The target is a DUF1284 domain-containing protein from Pseudovibrio. Its binding site combines a loop bearing histidine, tyrosine and glycines with a helix whose hydrophobic face is bordered by glutamates.

Target sequence: MSVKLRGHHLLCILTFIGHGYSKGFSKNYNRVVQRLNTGEPVLLVDGPDDICSALIEEEAAPHCFNCSVVERDAKALKTVREILDRPLSVGDELVLTSGLVTQLRSAFGNGDMKVACNECEWEPFCKEIAEGGYQKTRLLYPK

Starting design, a 65-residue minibinder: SMLERETERLVRKYRAIYKRKGLEMDFDLVRRSMRKESRRRINAGKSEKEVIEWQIRFTRAIHGQ

All structures and binding effects described here are computed, not measured. Each step makes one or two substitutions in the template, the best binder so far, and these carry forward only where stated.

## Step 1: F58W

F58W enlarges the binder's Phe58, a helix 3 residue resting on target Pro124 and Phe125. Grafting it onto the template loosens the predicted grip. Trp58 keeps Pro124 and hydrogen-bonds to the backbone of target Glu121, but leaves Phe125. The new bond probably does not repay the lost aromatic packing.

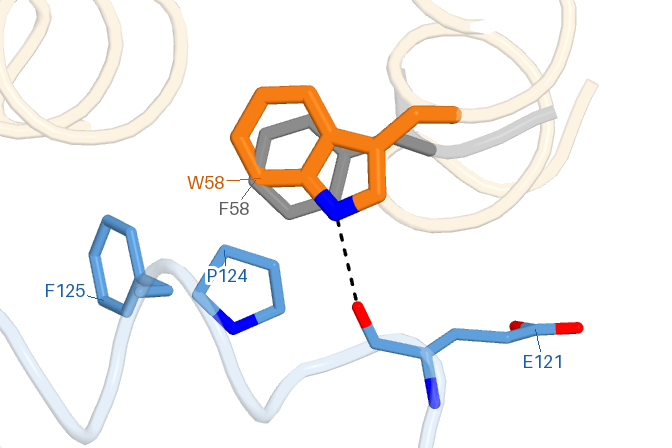
F58W beside target Glu121, Pro124 and Phe125, with the old side chain gray, the new one orange and target residues blue. Only one of the repeated predictions is pictured each time, with dashes for its possible hydrogen bonds; the text counts only contacts that most of the models share.

## Step 2: E24Y+F58V

E24Y changes a binder loop residue whose backbone hydrogen-bonds to target His19, while F58V removes the ring lying on target Pro124 and Phe125. With both in place, the modelled binder appears to fall far short of the template. No reliable bound structure emerges. Valine may be too small to replace the ring, but neither substitution is tested alone.

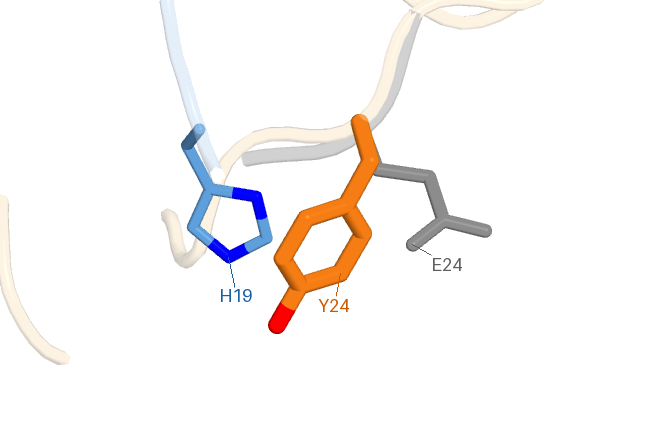
E24Y near target His19, with the variant laid onto the template's pose.

## Step 3: E24N

E24N shortens and neutralizes binder Glu24, which meets target His19 through its backbone. From what the model says, it likely has little effect on binding, and the template stays. Asn24 only grazes His19, but binder Asp26 gains a backbone hydrogen bond there, perhaps compensating.

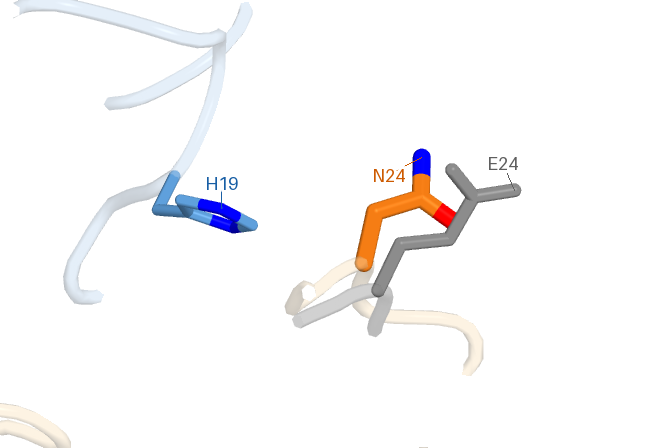
E24N beside target His19.

## Step 4: E24F+I62E

E24F replaces the same glutamate beside target His19, and I62E replaces a helix 3 isoleucine lying against target Trp122 and Phe125. Grafting the pair onto the template improves its predicted grip, and both carry forward.

Phe24 spreads across target Ile17, Gly18 and His19. Glu62 meets target Tyr21 but sits near the like charge of target Glu59. Binder Arg57 also gains a salt bridge to target Glu121, and binder Phe58 reaches Trp122. The new ring's broad cover of the loop plausibly helps, although this step cannot separate the two substitutions.

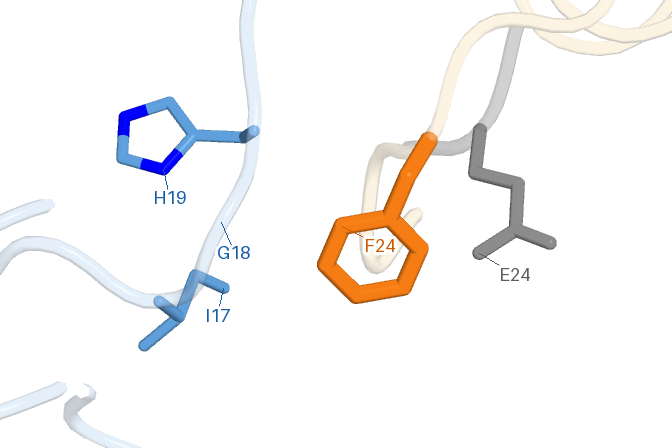
E24F beside target Ile17, Gly18 and His19.

## Step 5: S33V+H63F

S33V replaces a helix 2 serine touching target Glu128. H63F replaces a helix 3 histidine that leans on and hydrogen-bonds to target Trp122. With these in place, the binder is predicted to underperform the template by a wide margin.

Val33 adds target Pro124 and Phe125, but Phe63 finds no lasting contact, and binder Arg57 loses its salt bridge. Losing the histidine's bond or the serine's hydroxyl could each outweigh the added packing.

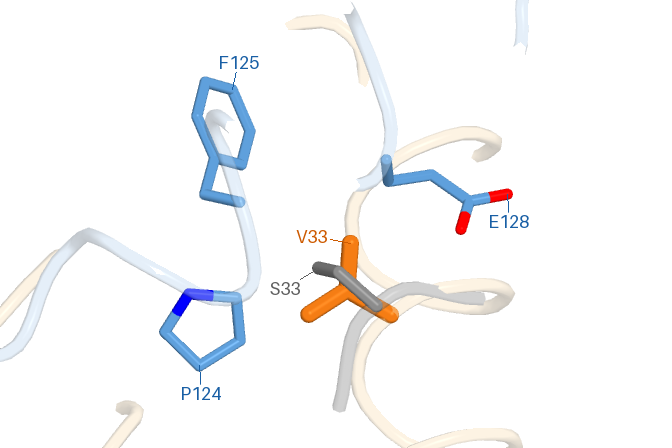
S33V beside target Pro124, Phe125 and Glu128.

## Step 6: K36H

K36H replaces the helix 2 lysine that forms salt bridges with target Glu128 and Glu131. From what the model says, it likely diminishes binding greatly. The binder can no longer be placed with confidence. Histidine is shorter and mostly uncharged at neutral pH, so it probably cannot bridge the two glutamates.

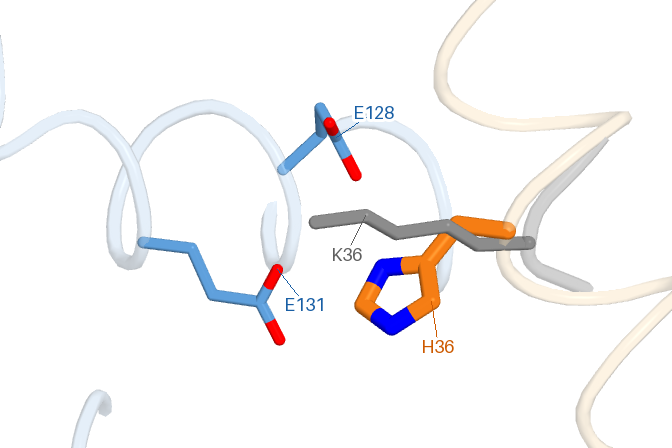
K36H beside target Glu128 and Glu131.

## Step 7: Y18D

Y18D changes a helix 1 tyrosine that only brushes target Gly20 and Tyr21. Grafting it onto the template sharply loosens the predicted grip, leaving the binding geometry uncertain. Such faint contacts do not explain the loss. The tyrosine may instead support the binder's own fold.

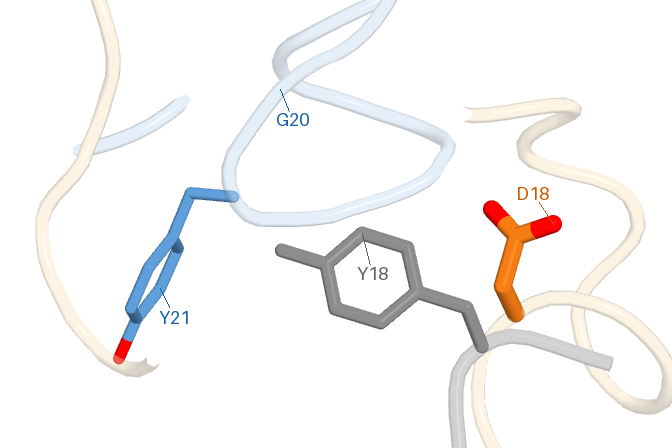
Y18D beside target Gly20 and Tyr21.

## Step 8: S33T

S33T adds a methyl group to binder Ser33, which touches target Glu128. With it in place, the modelled binder appears to outbind the template, and Thr33 carries forward.

Its contacts shift to target Pro124 and Phe125, while binder Glu62 gains target Trp122. The methyl probably fills space against the hydrophobic face. Valine reaches that face too in step 5, so the difference may lie in threonine's hydroxyl or in the H63F that accompanies valine.

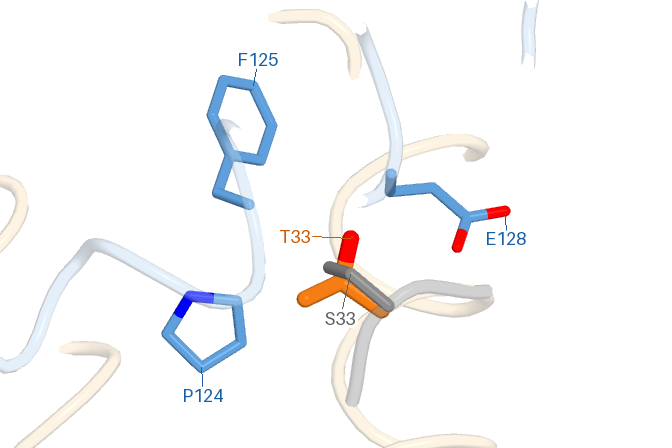
S33T beside target Pro124, Phe125 and Glu128.

## Step 9: F58H

F58H puts a smaller, polar ring where binder Phe58 now meets target Trp122 and Phe125. The model indicates that it likely weakens binding severely. No dependable complex is predicted. Together with the tryptophan result, this suggests that the patch prefers a nonpolar ring of phenylalanine's size.

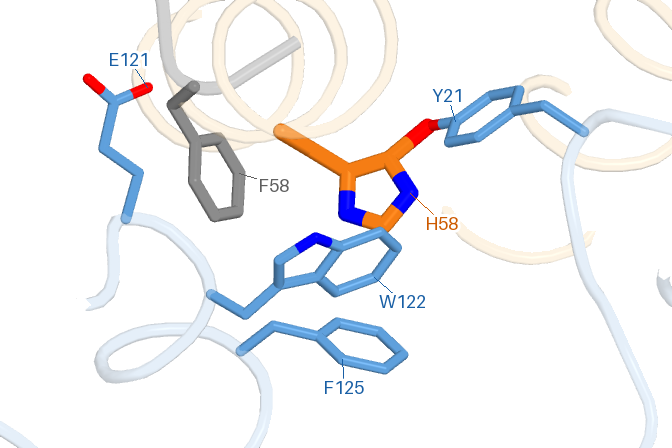
F58H among target Tyr21, Glu121, Trp122 and Phe125.

## Step 10: L23V+R57L

L23V shortens a binder loop leucine spanning target Tyr21, Ser22 and Lys23, and R57L replaces the helix 3 arginine paired with target Glu121. Grafting them onto the template loosens its computed grip. Val23 retains only Ser22, and Leu57 scarcely reaches Glu121. Reduced loop coverage and the missing salt bridge may both contribute.

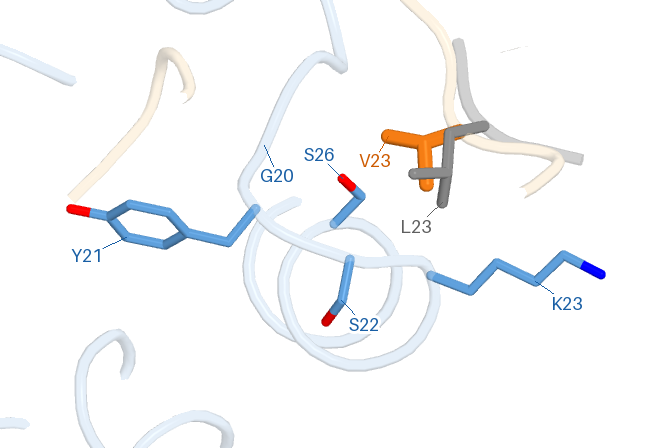
L23V beside target Tyr21, Ser22, Lys23 and their neighbors.

## Step 11: Y18R+R57K

Y18R replaces the tyrosine skimming target Gly20 and Tyr21, while R57K changes the salt-bridge partner of target Glu121. With both in place, the binder is expected to underperform the template.

Arg18 hydrogen-bonds to the backbone of Gly20, and Lys57 touches Glu121 without a salt bridge. Other contacts form, but binder Leu23 loses Tyr21 and binder Phe24 loses target Ile17 and Gly18. The gains apparently cannot offset the poorer loop packing and charge pairing.

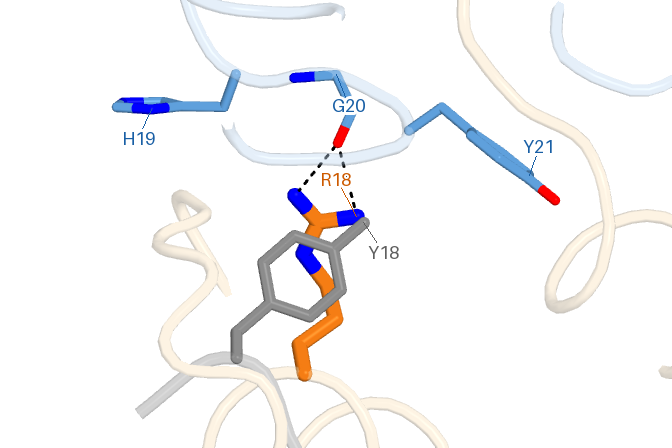
Y18R beside target His19, Gly20 and Tyr21.

## Step 12: G22A+F24E

G22A alters a binder loop glycine just within reach of target Lys23. F24E restores the original glutamate in place of the ring on target Ile17, Gly18 and His19. From what the model says, the pair likely diminishes binding.

Ala22 remains marginal, and Glu24 makes only a backbone hydrogen bond to His19. Lost ring packing is a plausible cause, consistent with step 4, though alanine may also restrict the binder's loop.

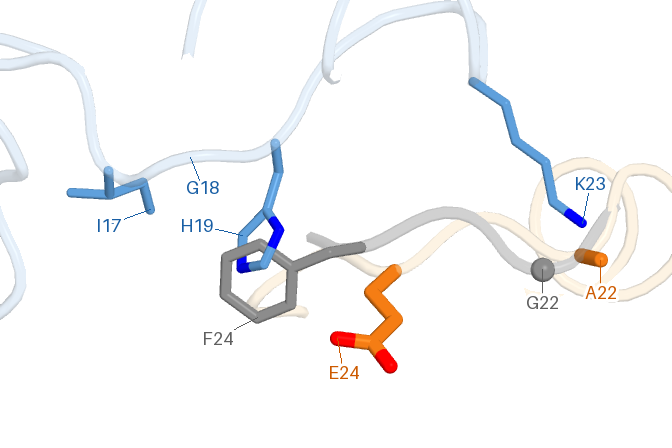
G22A+F24E beside target Ile17, Gly18, His19 and Lys23.

## Step 13: L29I+E62I

L29I reshapes a helix 2 leucine set against target Phe125, Glu128 and Ile129. E62I returns the glutamate on target Trp122 to its original isoleucine. Grafting both onto the template improves its predicted grip, and they carry forward.

Each keeps the same partners, while binder Phe58 loses Trp122 and binder His63 eases off target Tyr21, so the contacts alone do not explain the gain. Isoleucine may suit the tryptophan surface better than a charged group does, or Ile29 may fit more snugly.

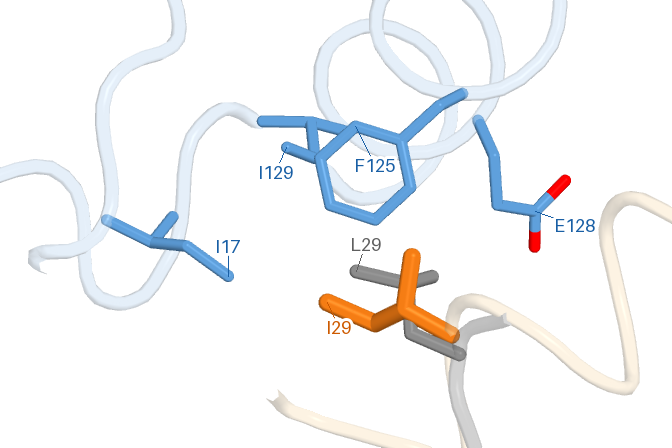
L29I among target Ile17, Phe125, Glu128 and Ile129.

## Step 14: L23D+H63K

L23D replaces the leucine along target Tyr21, Ser22 and Lys23, and H63K replaces a histidine now only grazing Tyr21. With these in place, the modelled binder appears far weaker than the template. Its position on the target is unresolved. Burying aspartate's charge in place of leucine is probably costly, but Lys63 may share the blame.

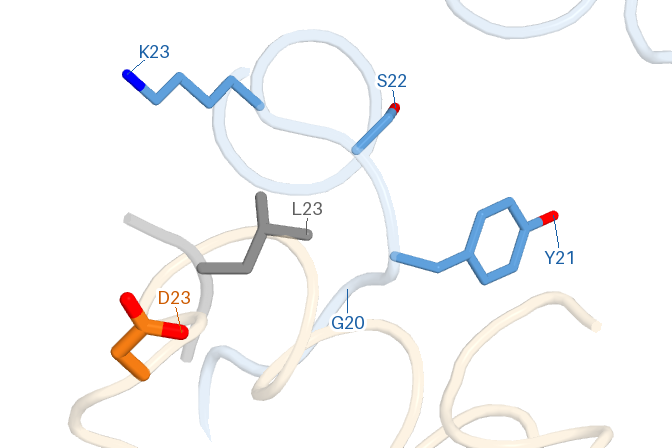
L23D near target Gly20, Tyr21, Ser22 and Lys23, with the variant laid onto the template's pose.

## Step 15: R32Y+H63I

R32Y replaces a helix 2 arginine that lies along target Glu128 and forms a salt bridge with it. H63I replaces the histidine near target Tyr21. According to the model, they likely reduce binding drastically. There is no trustworthy complex to inspect. Losing a positive charge beside the acidic helix would echo step 6, although every variant that replaces binder His63 also fares badly.

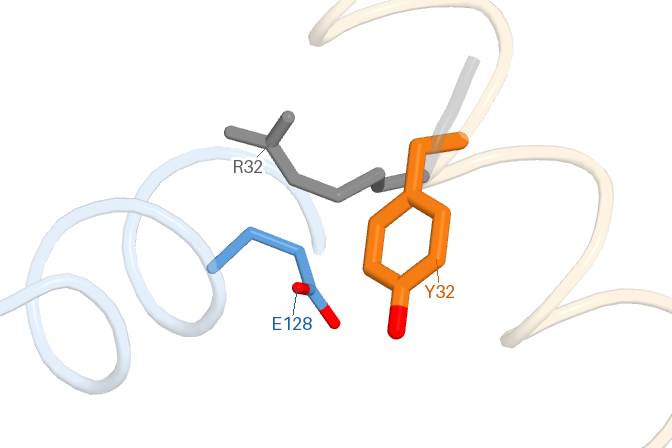
R32Y beside target Glu128.

## Step 16: F24H+W54M

F24H changes the residue that covers target Ile17, Gly18 and His19 and now shares a backbone hydrogen bond with target Gly20. W54M changes a helix 3 tryptophan lightly touching target Pro124. Grafting them onto the template greatly loosens its predicted grip, and no clear binding mode remains. Histidine may be too polar for the loop, or the tryptophan may be needed to brace the binder's helices.

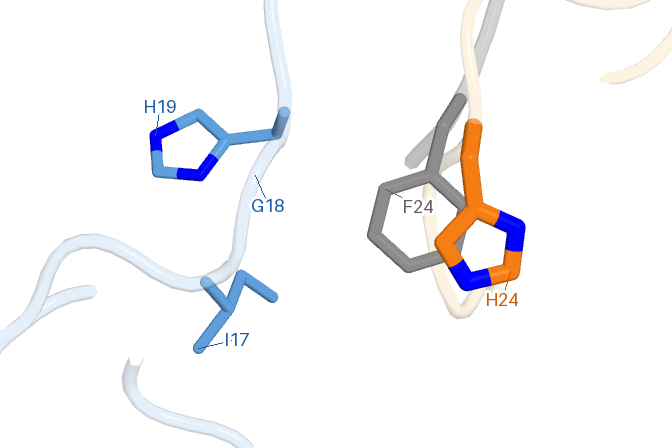
F24H near target Ile17, Gly18 and His19, with the variant laid onto the template's pose.

## Step 17: V51I+R57K

V51I enlarges a helix 3 valine with no persistent target contact, and R57K replaces the arginine paired with target Glu121. With both in place, the modelled binder appears roughly to match the template, which is retained.

Neither new residue holds onto the target. Binder Trp54 settles on target Pro124, and binder Arg40 meets target Lys127 despite their like charges. These contacts may offset the lost salt bridge, which seems dispensable here.

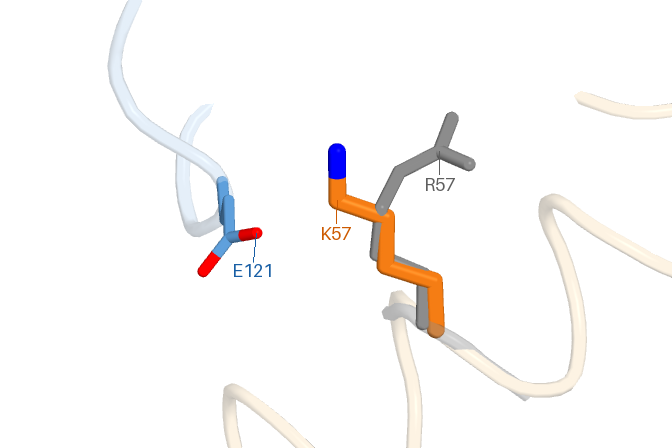
R57K beside target Glu121.

## Step 18: F24E+T33V

F24E removes the ring from the target loop at Ile17 to Gly20. T33V swaps hydroxyl for methyl in the threonine on target Pro124 and Phe125. From what the model says, the pair likely diminishes binding greatly.

Glu24 trades the loop for a salt bridge to target Arg138. Val33 keeps its partners and adds target Glu128, but binder Ile29, Arg32 and Glu37 lose packing against target Ile129, Glu128 and Pro124, respectively. Arg32 suffers the same loss with valine in step 5, hinting that valine disturbs the seating of helix 2, though it is never tested alone.

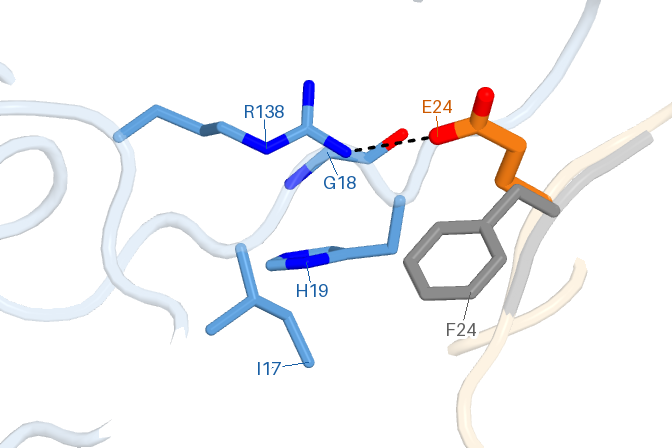
F24E with target Ile17, Gly18, His19 and Arg138.

## The resulting design

The best design comes from step 13: SMLERETERLVRKYRAIYKRKGLFMDFDIVRRTMRKESRRRINAGKSEKEVIEWQIRFTRAIHGQ

It differs from the start by E24F+L29I+S33T, since I62E is later reversed. It is predicted to bind far better than the starting design, with a confidently modelled interface.

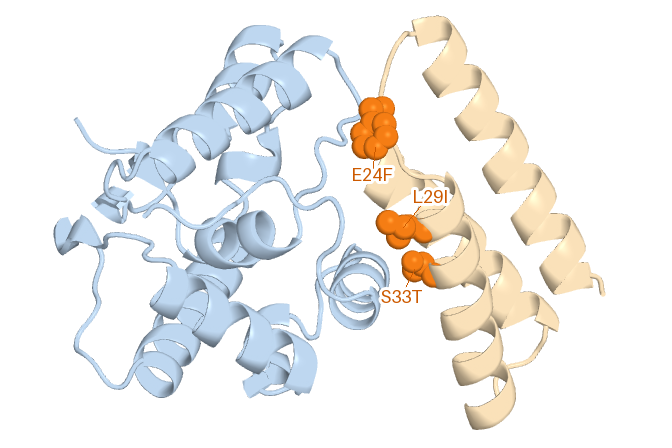
The final complex, with the target pale blue, the binder pale orange and the side chains of E24F+L29I+S33T as orange spheres.

## What this target wants

The predictions favor close nonpolar packing on target Trp122, Pro124 and Phe125, supplied by binder Met25, Ile29, Val30, Thr33, Phe58 and Ile62. Single substitutions give the clearest guidance: threonine over serine at position 33, and phenylalanine over tryptophan or histidine at 58. Against the target loop they favor leucine at binder position 23 and phenylalanine at 24, although that evidence comes from paired substitutions.

Around this center, they favor complementary charges. Binder Lys36, reaching target Glu128 and Glu131, has the strongest support. Binder Arg32 also pairs with Glu128, and binder Asp26 with target Lys136, while the link from binder Arg57 to target Glu121 appears more replaceable.

The predictions argue against making the binder's packing residues smaller or more polar, stripping positive charge from helix 2, or placing valine at 33. They also suggest caution with binder Tyr18, Trp54 and His63, whose light contact with the target does not make them safe to change.